Engineer: A tyrosine sits on a helix at our site on the target, mitogen-activated protein kinase kinase kinase 7-like isoform X1 from the nasuta subgroup.

The target sequence is: MTKMVGEFYYMAPEIVEVSKYTEKCDVYSFGIILWEVMSRKKPFYNLENKTSYFILNKVIEGLRPDVNDLNDVNGIQNSAQIKMWITNCWDADPEKRPTMHELMTNFTHIV

The starting nanobody, numbered sequentially rather than by an antibody scheme, is: DVQLQASGGGSVQAGGSLRLSCVASQNISDFIILGWYRQVPGSQRERVALILGDNKLYAGSVEGRFTISRDNAKNSIYLQMNNLKPEDSAVYYCRAFGDDDYWGQGTQVTVSS

The two are predicted to dock like this:
Amino acid sequence: MTKMVGEFYYMAPEIVEVSKYTEKCDVYSFGIILWEVMSRKKPFYNLENKTSYFILNKVIEGLRPDVNDLNDVNGIQNSAQIKMWITNCWDADPEKRPTMHELMTNFTHIV
Amino acid sequence: DVQLQASGGGSVQAGGSLRLSCVASQNISDFIILGWYRQVPGSQRERVALILGDNKLYAGSVEGRFTISRDNAKNSIYLQMNNLKPEDSAVYYCRAFGDDDYWGQGTQVTVSS
């Protein structure tokens, strides 16, 4: 992960907790980005406190962008598969996240 | 390339105190995570105390007993450890994370009952 300061919204929690980098950290970031694209909203836009400390601490505890923001975007309902895909990408357990290969395979069927 | 030198570990009886130091070879003001982790053999490295911007985050097991601090002029991070318990025995590693992820070599803390 080579993102600069200010990208903490996309940072996988295990980078903070255990310092283990794998490609699963990029899968996490992809899940947050996909949520942002499909919801047309910024991650955590609805929180009063957006400081890096608060967001990172809450993400370690399980906080994620609100999946209800995916239900009705400009009158269009996102598929259950897209919602499942997003939530799998940001699973707290890196081993439960899909591989980047699995994402590419599923993404080409949806796009 | 940043190098981190950890020091200050040692042996102490339960209830005692130690102060860990970590000196960076370069400016530490630009890192998004600065702090201390610990590891016992056979376990995962765990977060102990971090500085995130202007805020501090402690593991629940050390809150109230440990204090993290920084001195930007000396490129240093400190961990004051008070009221030490045998379960605090571990190798303590300092970390500086930003564009890259840097770790110190570790310093052993041993707390005897």
């Amino acid at each position: 992960m080579t993102k600069m300061v200010g990208e903490f919204y996309y940072m996988a929690p295990e980078i903070v907790e255990v310092s283990k980098y794998t490609e699963k950290c990029d899968v996490y970031s992809f899940g947050i980005i996909l949520w942002e694209v499909m919801s047309r909203k910024k991650p955590f836009y609805n929180l009063e406190n957006k400081t890096s400390y608060f967001i990172l601490n809450k993400v370690i505890e399980g906080l994620r962008p609100d999946v209800n923001d995916l239900n009705d975007v400009n009158g269009i309902q996102n598929s259950a598969q897209i919602k499942m895909w997003i939530t799998n990408c940001w699973d707290a357990d890196p081993e439960k996240r899909p591989t980047m290969h699995e994402l590419m395979t599923n993404f080409t069927h949806i796009v | 390339d940043v190098q981190l030198q950890a020091s200050g570990g040692g042996s102490v009886q339960a209830g005692g105190s130690l102060r860990l130091s970590c000196v960076a070879s370069q400016n530490i003001s630009d890192f998004i995570i600065l702090g201390w982790y610990r590891q016992v053999p056979g376990s995962q490295r765990e977060r102990v105390a971090l500085i995130l911007g202007d805020n501090k985050l402690y593991a629940g097991s050390v809150e109230g007993r440990f204090t993290i601090s920084r001195d930007n002029a000396k490129n240093s991070i400190y961990l004051q450890m008070n009221n030490l318990k045998p379960e605090d025995s571990a190798v303590y590693y300092c970390r500086a994370f930003g564009d890259d992820d840097y770790w110190g070599q570790g310093t052993q803390v041993t707390v005897s009952s």

Analyst: All structures and binding effects here are computed, not measured.

Engineer: What do the binder changes L57F in CDR2 and D99Y in CDR3 do?

Analyst: The start has no reliable pose, so its contacts are unknown. The pair is predicted to impair binding. This design cannot be placed reliably either, leaving the loss unexplained.

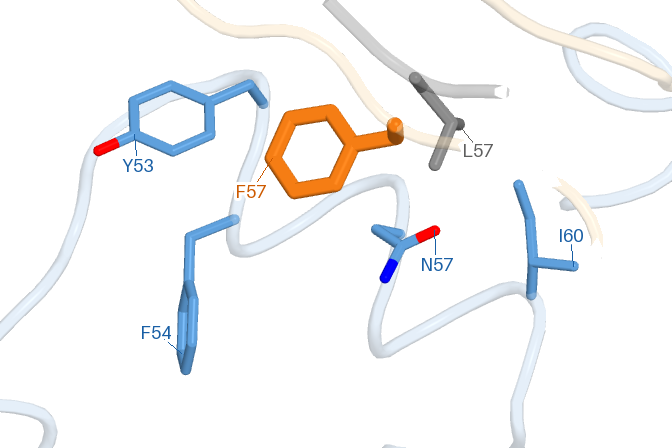
L57F near target Y53, F54, N57 and I60, with the old side chain gray, the new orange and target residues blue. These views use one predicted model apiece and draw its polar contacts as dashes; the discussion ignores those that don't recur across predictions.

Engineer: And L57F alone?

Analyst: Predicted binding is again weaker than the start's. The pose remains uncertain, but phenylalanine is unfavorable even without D99Y.

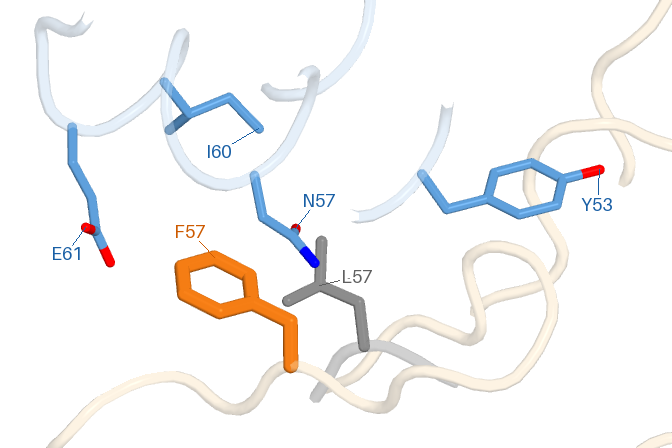
L57F with target Y53, N57, I60 and E61.

Engineer: What about K56L with L57R, both in CDR2?

Analyst: They are predicted to improve binding, and this design becomes the incumbent. A pose emerges in which binder R57 lies against target I60 and forms a salt bridge with E61, while binder L56 makes no consistent contact. Arginine's long stem and positive tip plausibly suit those greasy and acidic neighbors, though neither change is isolated.

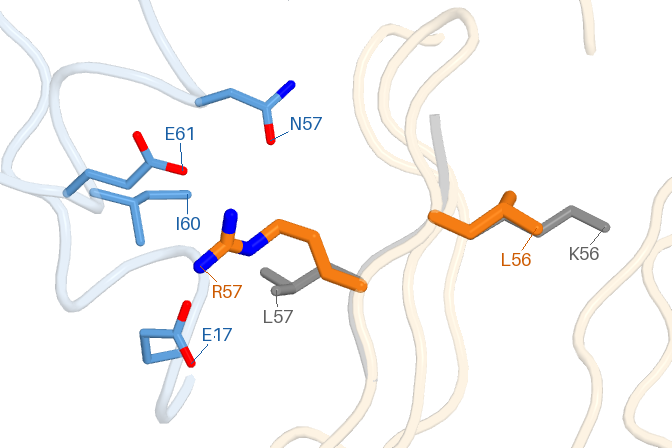
L57R and K56L with target E17, N57, I60 and E61, the old binder overlaid on the new pose.

Engineer: From there, S29E in CDR1?

Analyst: S29 has no lasting contact with the target, and the change is predicted to be neutral. Glutamate finds no partner either.

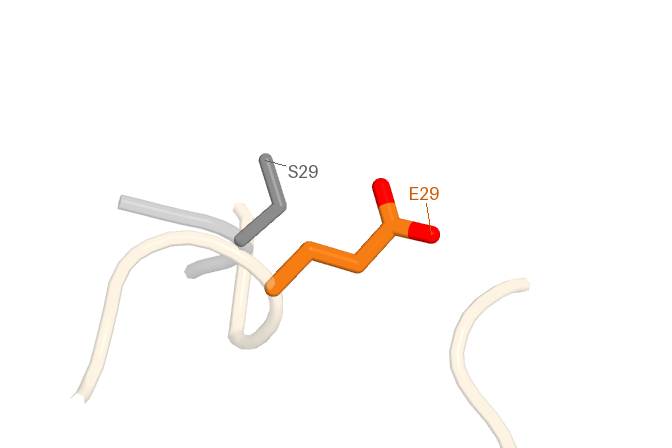
S29E, with no target residue near enough to draw.

Engineer: G53E in CDR2 with D101L in CDR3?

Analyst: Binder G53 grazes target Y53, and D101 grazes target M1. Predicted binding is much weaker, with no dependable pose. Glutamate may crowd the tyrosine, but either change could be responsible.

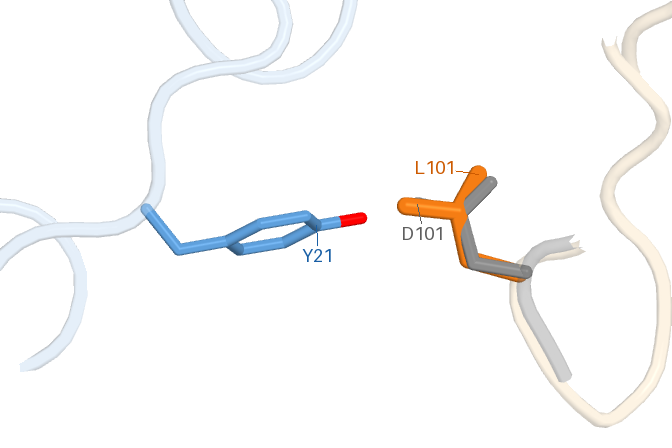
D101L near target Y21, overlaid on the earlier pose.

Engineer: How do G98D and D99I fare in CDR3?

Analyst: G98 brushes target M4, and D99 skims target M1 through M4. The pair is predicted to be harmless, without gain, so the incumbent stays. Both new residues brush M4, and isoleucine also target E7, probably too lightly to matter.

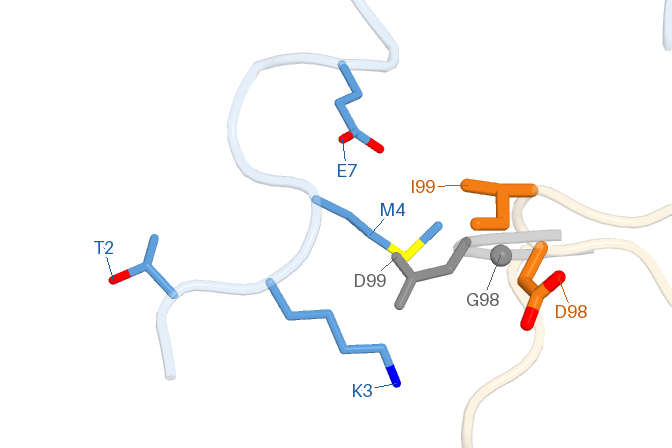
D99I and G98D with target T2, K3, M4 and E7.

Engineer: D54G and N55L in CDR2?

Analyst: D54 has no regular partner, while N55 rests on target N57. Predicted binding is about the same. Glycine stays free and leucine keeps the N57 packing, which may explain the tie.

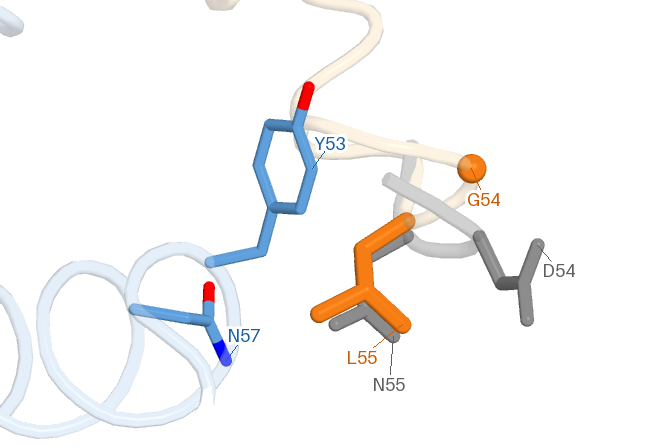
N55L and D54G with target Y53 and N57.

Engineer: What if D99, which skims the start of the target chain, becomes glutamate?

Analyst: D99E is predicted to be neutral. Those faint contacts disappear, suggesting they contribute little.

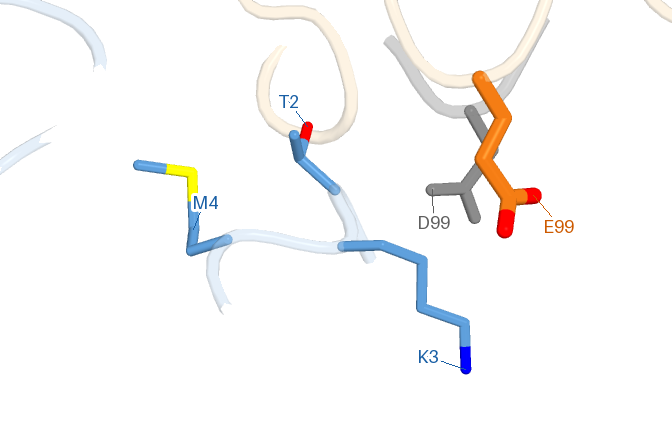
D99E with target T2, K3 and M4.

Engineer: And a charge reversal next door, D100R?

Analyst: D100 leans on target M1. The change is predicted to be harmless but is not kept. That contact goes, as does a backbone hydrogen bond between binder R47 and target E17, so neither seems essential.

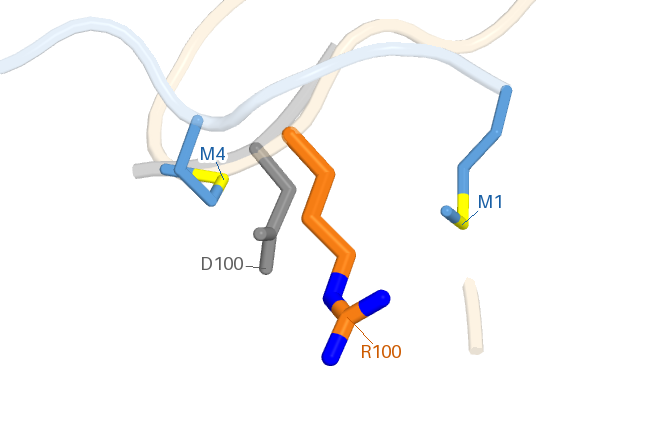
D100R with target M1 and M4.

Engineer: L52I with N55T in CDR2?

Analyst: L52 sits against target L56 and N57, and N55 against that same N57. The pair is predicted to improve binding greatly, giving a new incumbent. The pose shifts: I52 keeps the leucine's partners, adds target Y53 and makes a backbone hydrogen bond to N57, which T55 also touches and hydrogen-bonds. Binder I32 gains target S52 and L56, and binder L50 gains target V16, although R47 loses its backbone bond to E17. The two beta-branched residues may seat the loop better against the helix, but their contributions cannot be separated.

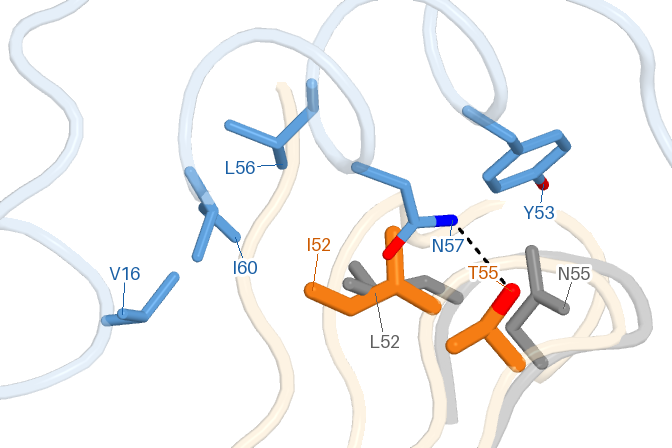
L52I and N55T with target V16, Y53, L56, N57 and I60.

Engineer: L50R and I52V in the same loop?

Analyst: L50 contacts target V16, and I52 spans target Y53, L56 and N57. This is predicted to be strongly deleterious, and the pose becomes uncertain. A bulky charge beside V16, reduced packing from valine, or both could explain it.

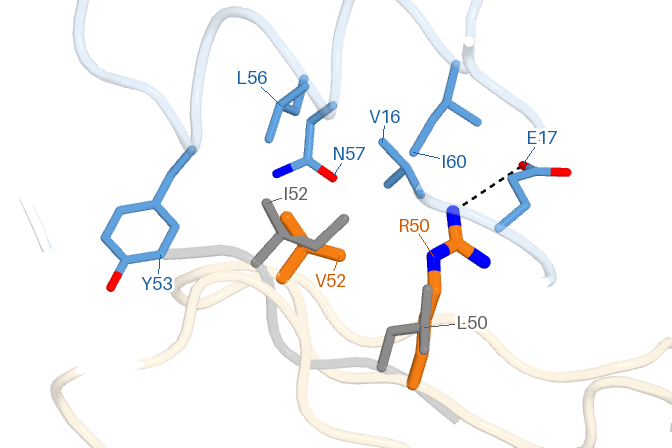
I52V and L50R with target V16, E17, Y53, L56 and N57.

Engineer: S29I with I52P?

Analyst: S29 is unengaged, whereas I52 supplies that packing and its backbone bond. Predicted binding is far weaker, without a trustworthy pose. Proline is the likelier culprit, since it constrains the backbone and lacks an amide hydrogen.

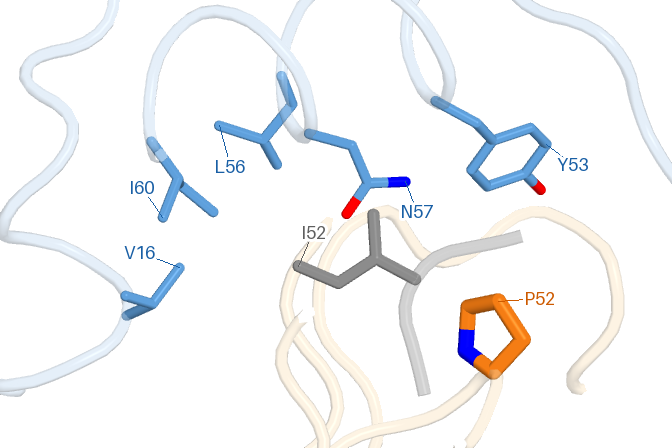
I52P overlaid on the earlier pose, with target V16, Y53, L56 and N57.

Engineer: What does F31W do in CDR1?

Analyst: F31 only just reaches target M4. The change is predicted to be harmful. Tryptophan holds no stable contact, though losing so faint a touch hardly explains the result.

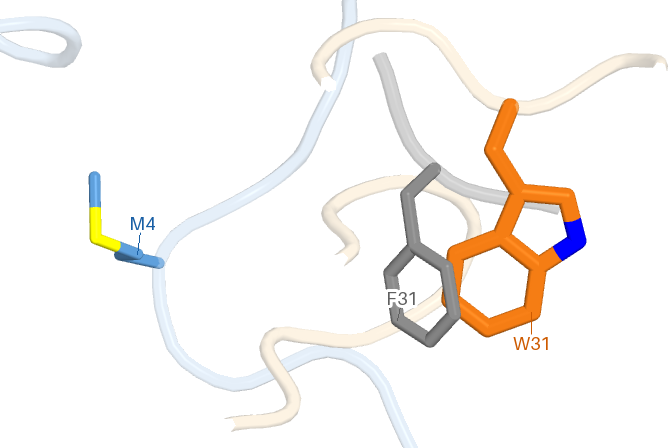
F31W with target M4.

Engineer: G53Y in CDR2 with R95I in CDR3?

Analyst: G53 lightly meets target Y53, and R95 hydrogen-bonds to the backbone of target I15. The pair is predicted to impair binding severely, leaving no clear pose. Isoleucine's side chain cannot make that bond, and the added ring may lack room.

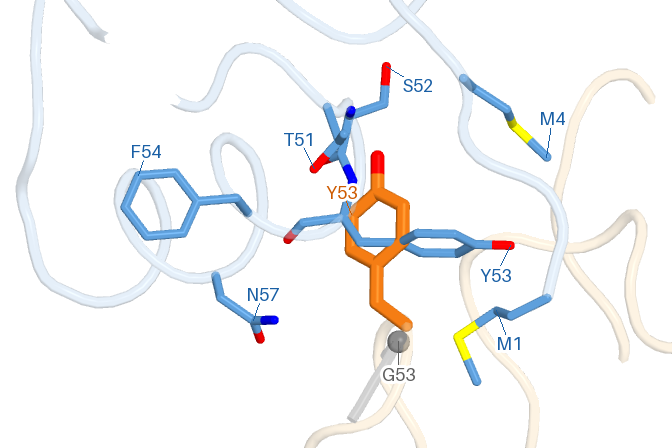
G53Y overlaid on the earlier pose, with target residues including S52, Y53, F54 and N57.

Engineer: I52W and T55Y?

Analyst: Both old residues bond to target N57, and I52 also meets target Y53 and L56. The changes are predicted to be very harmful. No convincing pose remains, perhaps because two large rings cannot fit against the helix.

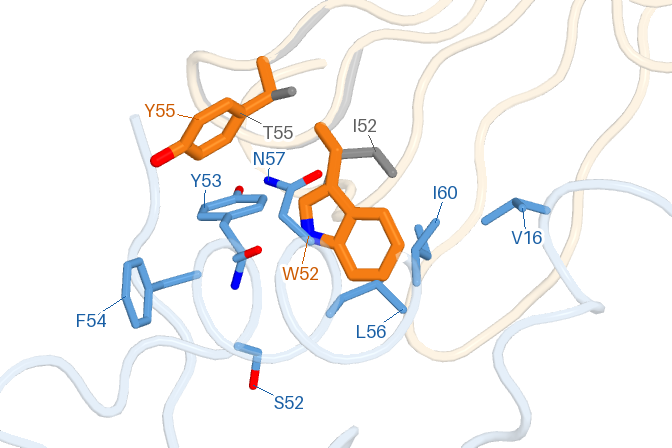
I52W and T55Y overlaid on the earlier pose, with target residues including Y53, L56 and N57.

Engineer: R95G with D101S in CDR3?

Analyst: R95 holds the target's I15 backbone, while D101 now has no persistent contact. Predicted binding is much weaker, and the pose is unresolved. Both designs lacking R95 fare badly, suggesting its bond matters, though each carries another change.

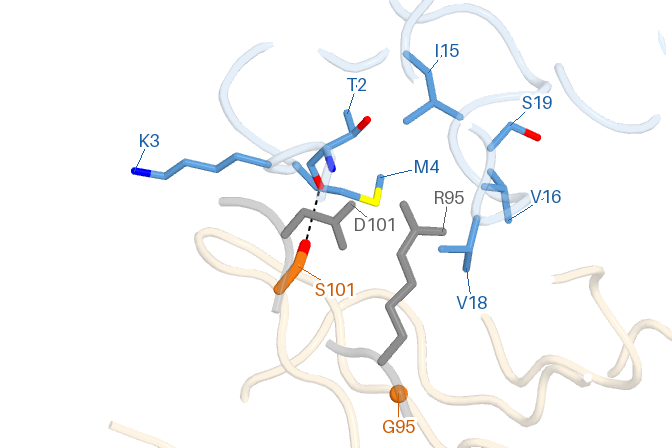
R95G and D101S with target residues including M4, I15, V16 and S19.

Engineer: And L50S in CDR2?

Analyst: L50 presses against target V16. Serine is predicted to be beneficial and is kept. It only grazes V16, so its own contacts do not explain the gain. A smaller residue may let its neighbors settle closer, consistent with the poor result of the design carrying L50R.

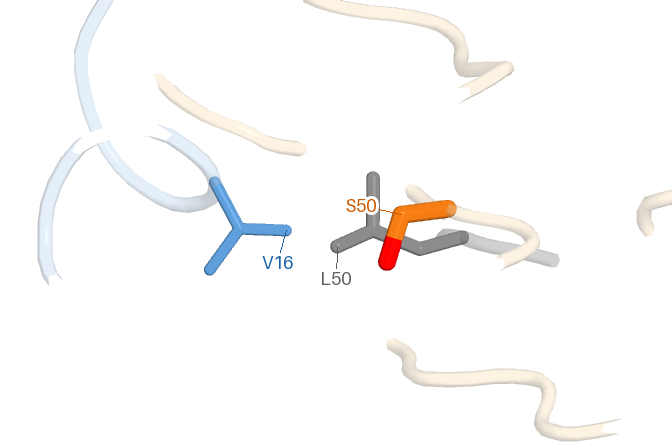
L50S with target V16.

Engineer: Which design is best overall?

Analyst: The one carrying L50S, L52I, N55T, K56L and L57R. Its predicted binding is far stronger than the start's, with a confidently modelled interface.

Its sequence is: DVQLQASGGGSVQAGGSLRLSCVASQNISDFIILGWYRQVPGSQRERVASIIGDTLRYAGSVEGRFTISRDNAKNSIYLQMNNLKPEDSAVYYCRAFGDDDYWGQGTQVTVSS

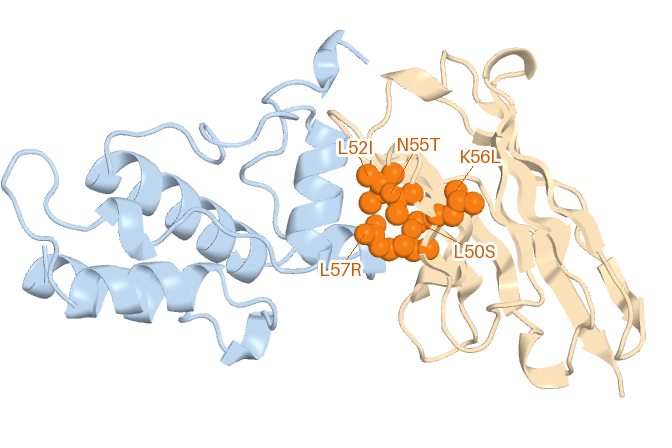
The final complex, target pale blue and binder pale orange, with side chains that differ from the start as orange spheres.

Engineer: So what does this target want from a binder?

Analyst: The predictions favor medium-sized hydrophobic side chains around target V16, Y53 and L56. Binder I52 touches all three, I33 meets V16 and L56, and I32 covers F8, S52, Y53 and L56. Nearby, binder F97 lies against target M11 and I15, and framework W103 against target S19.

Around that patch, they favor matched polar groups. Binder T55 and R57 both hydrogen-bond to target N57, with R57 also spanning target I60 and E61. Binder R95 and framework Y37 bond to the backbones of target I15 and V16 respectively, and framework R47 forms a salt bridge with target E17.

On the binder, they also favor a small residue at 50 and phenylalanine over tryptophan at 31, while the changes at 29 and 98 through 100 bring no gain, even though D99 ends up near the like charge of target E7. They argue against phenylalanine at 57 and, less certainly because those changes come in pairs, against proline at 52, large rings at 52 and 55, bulk in place of G53, and removing R95.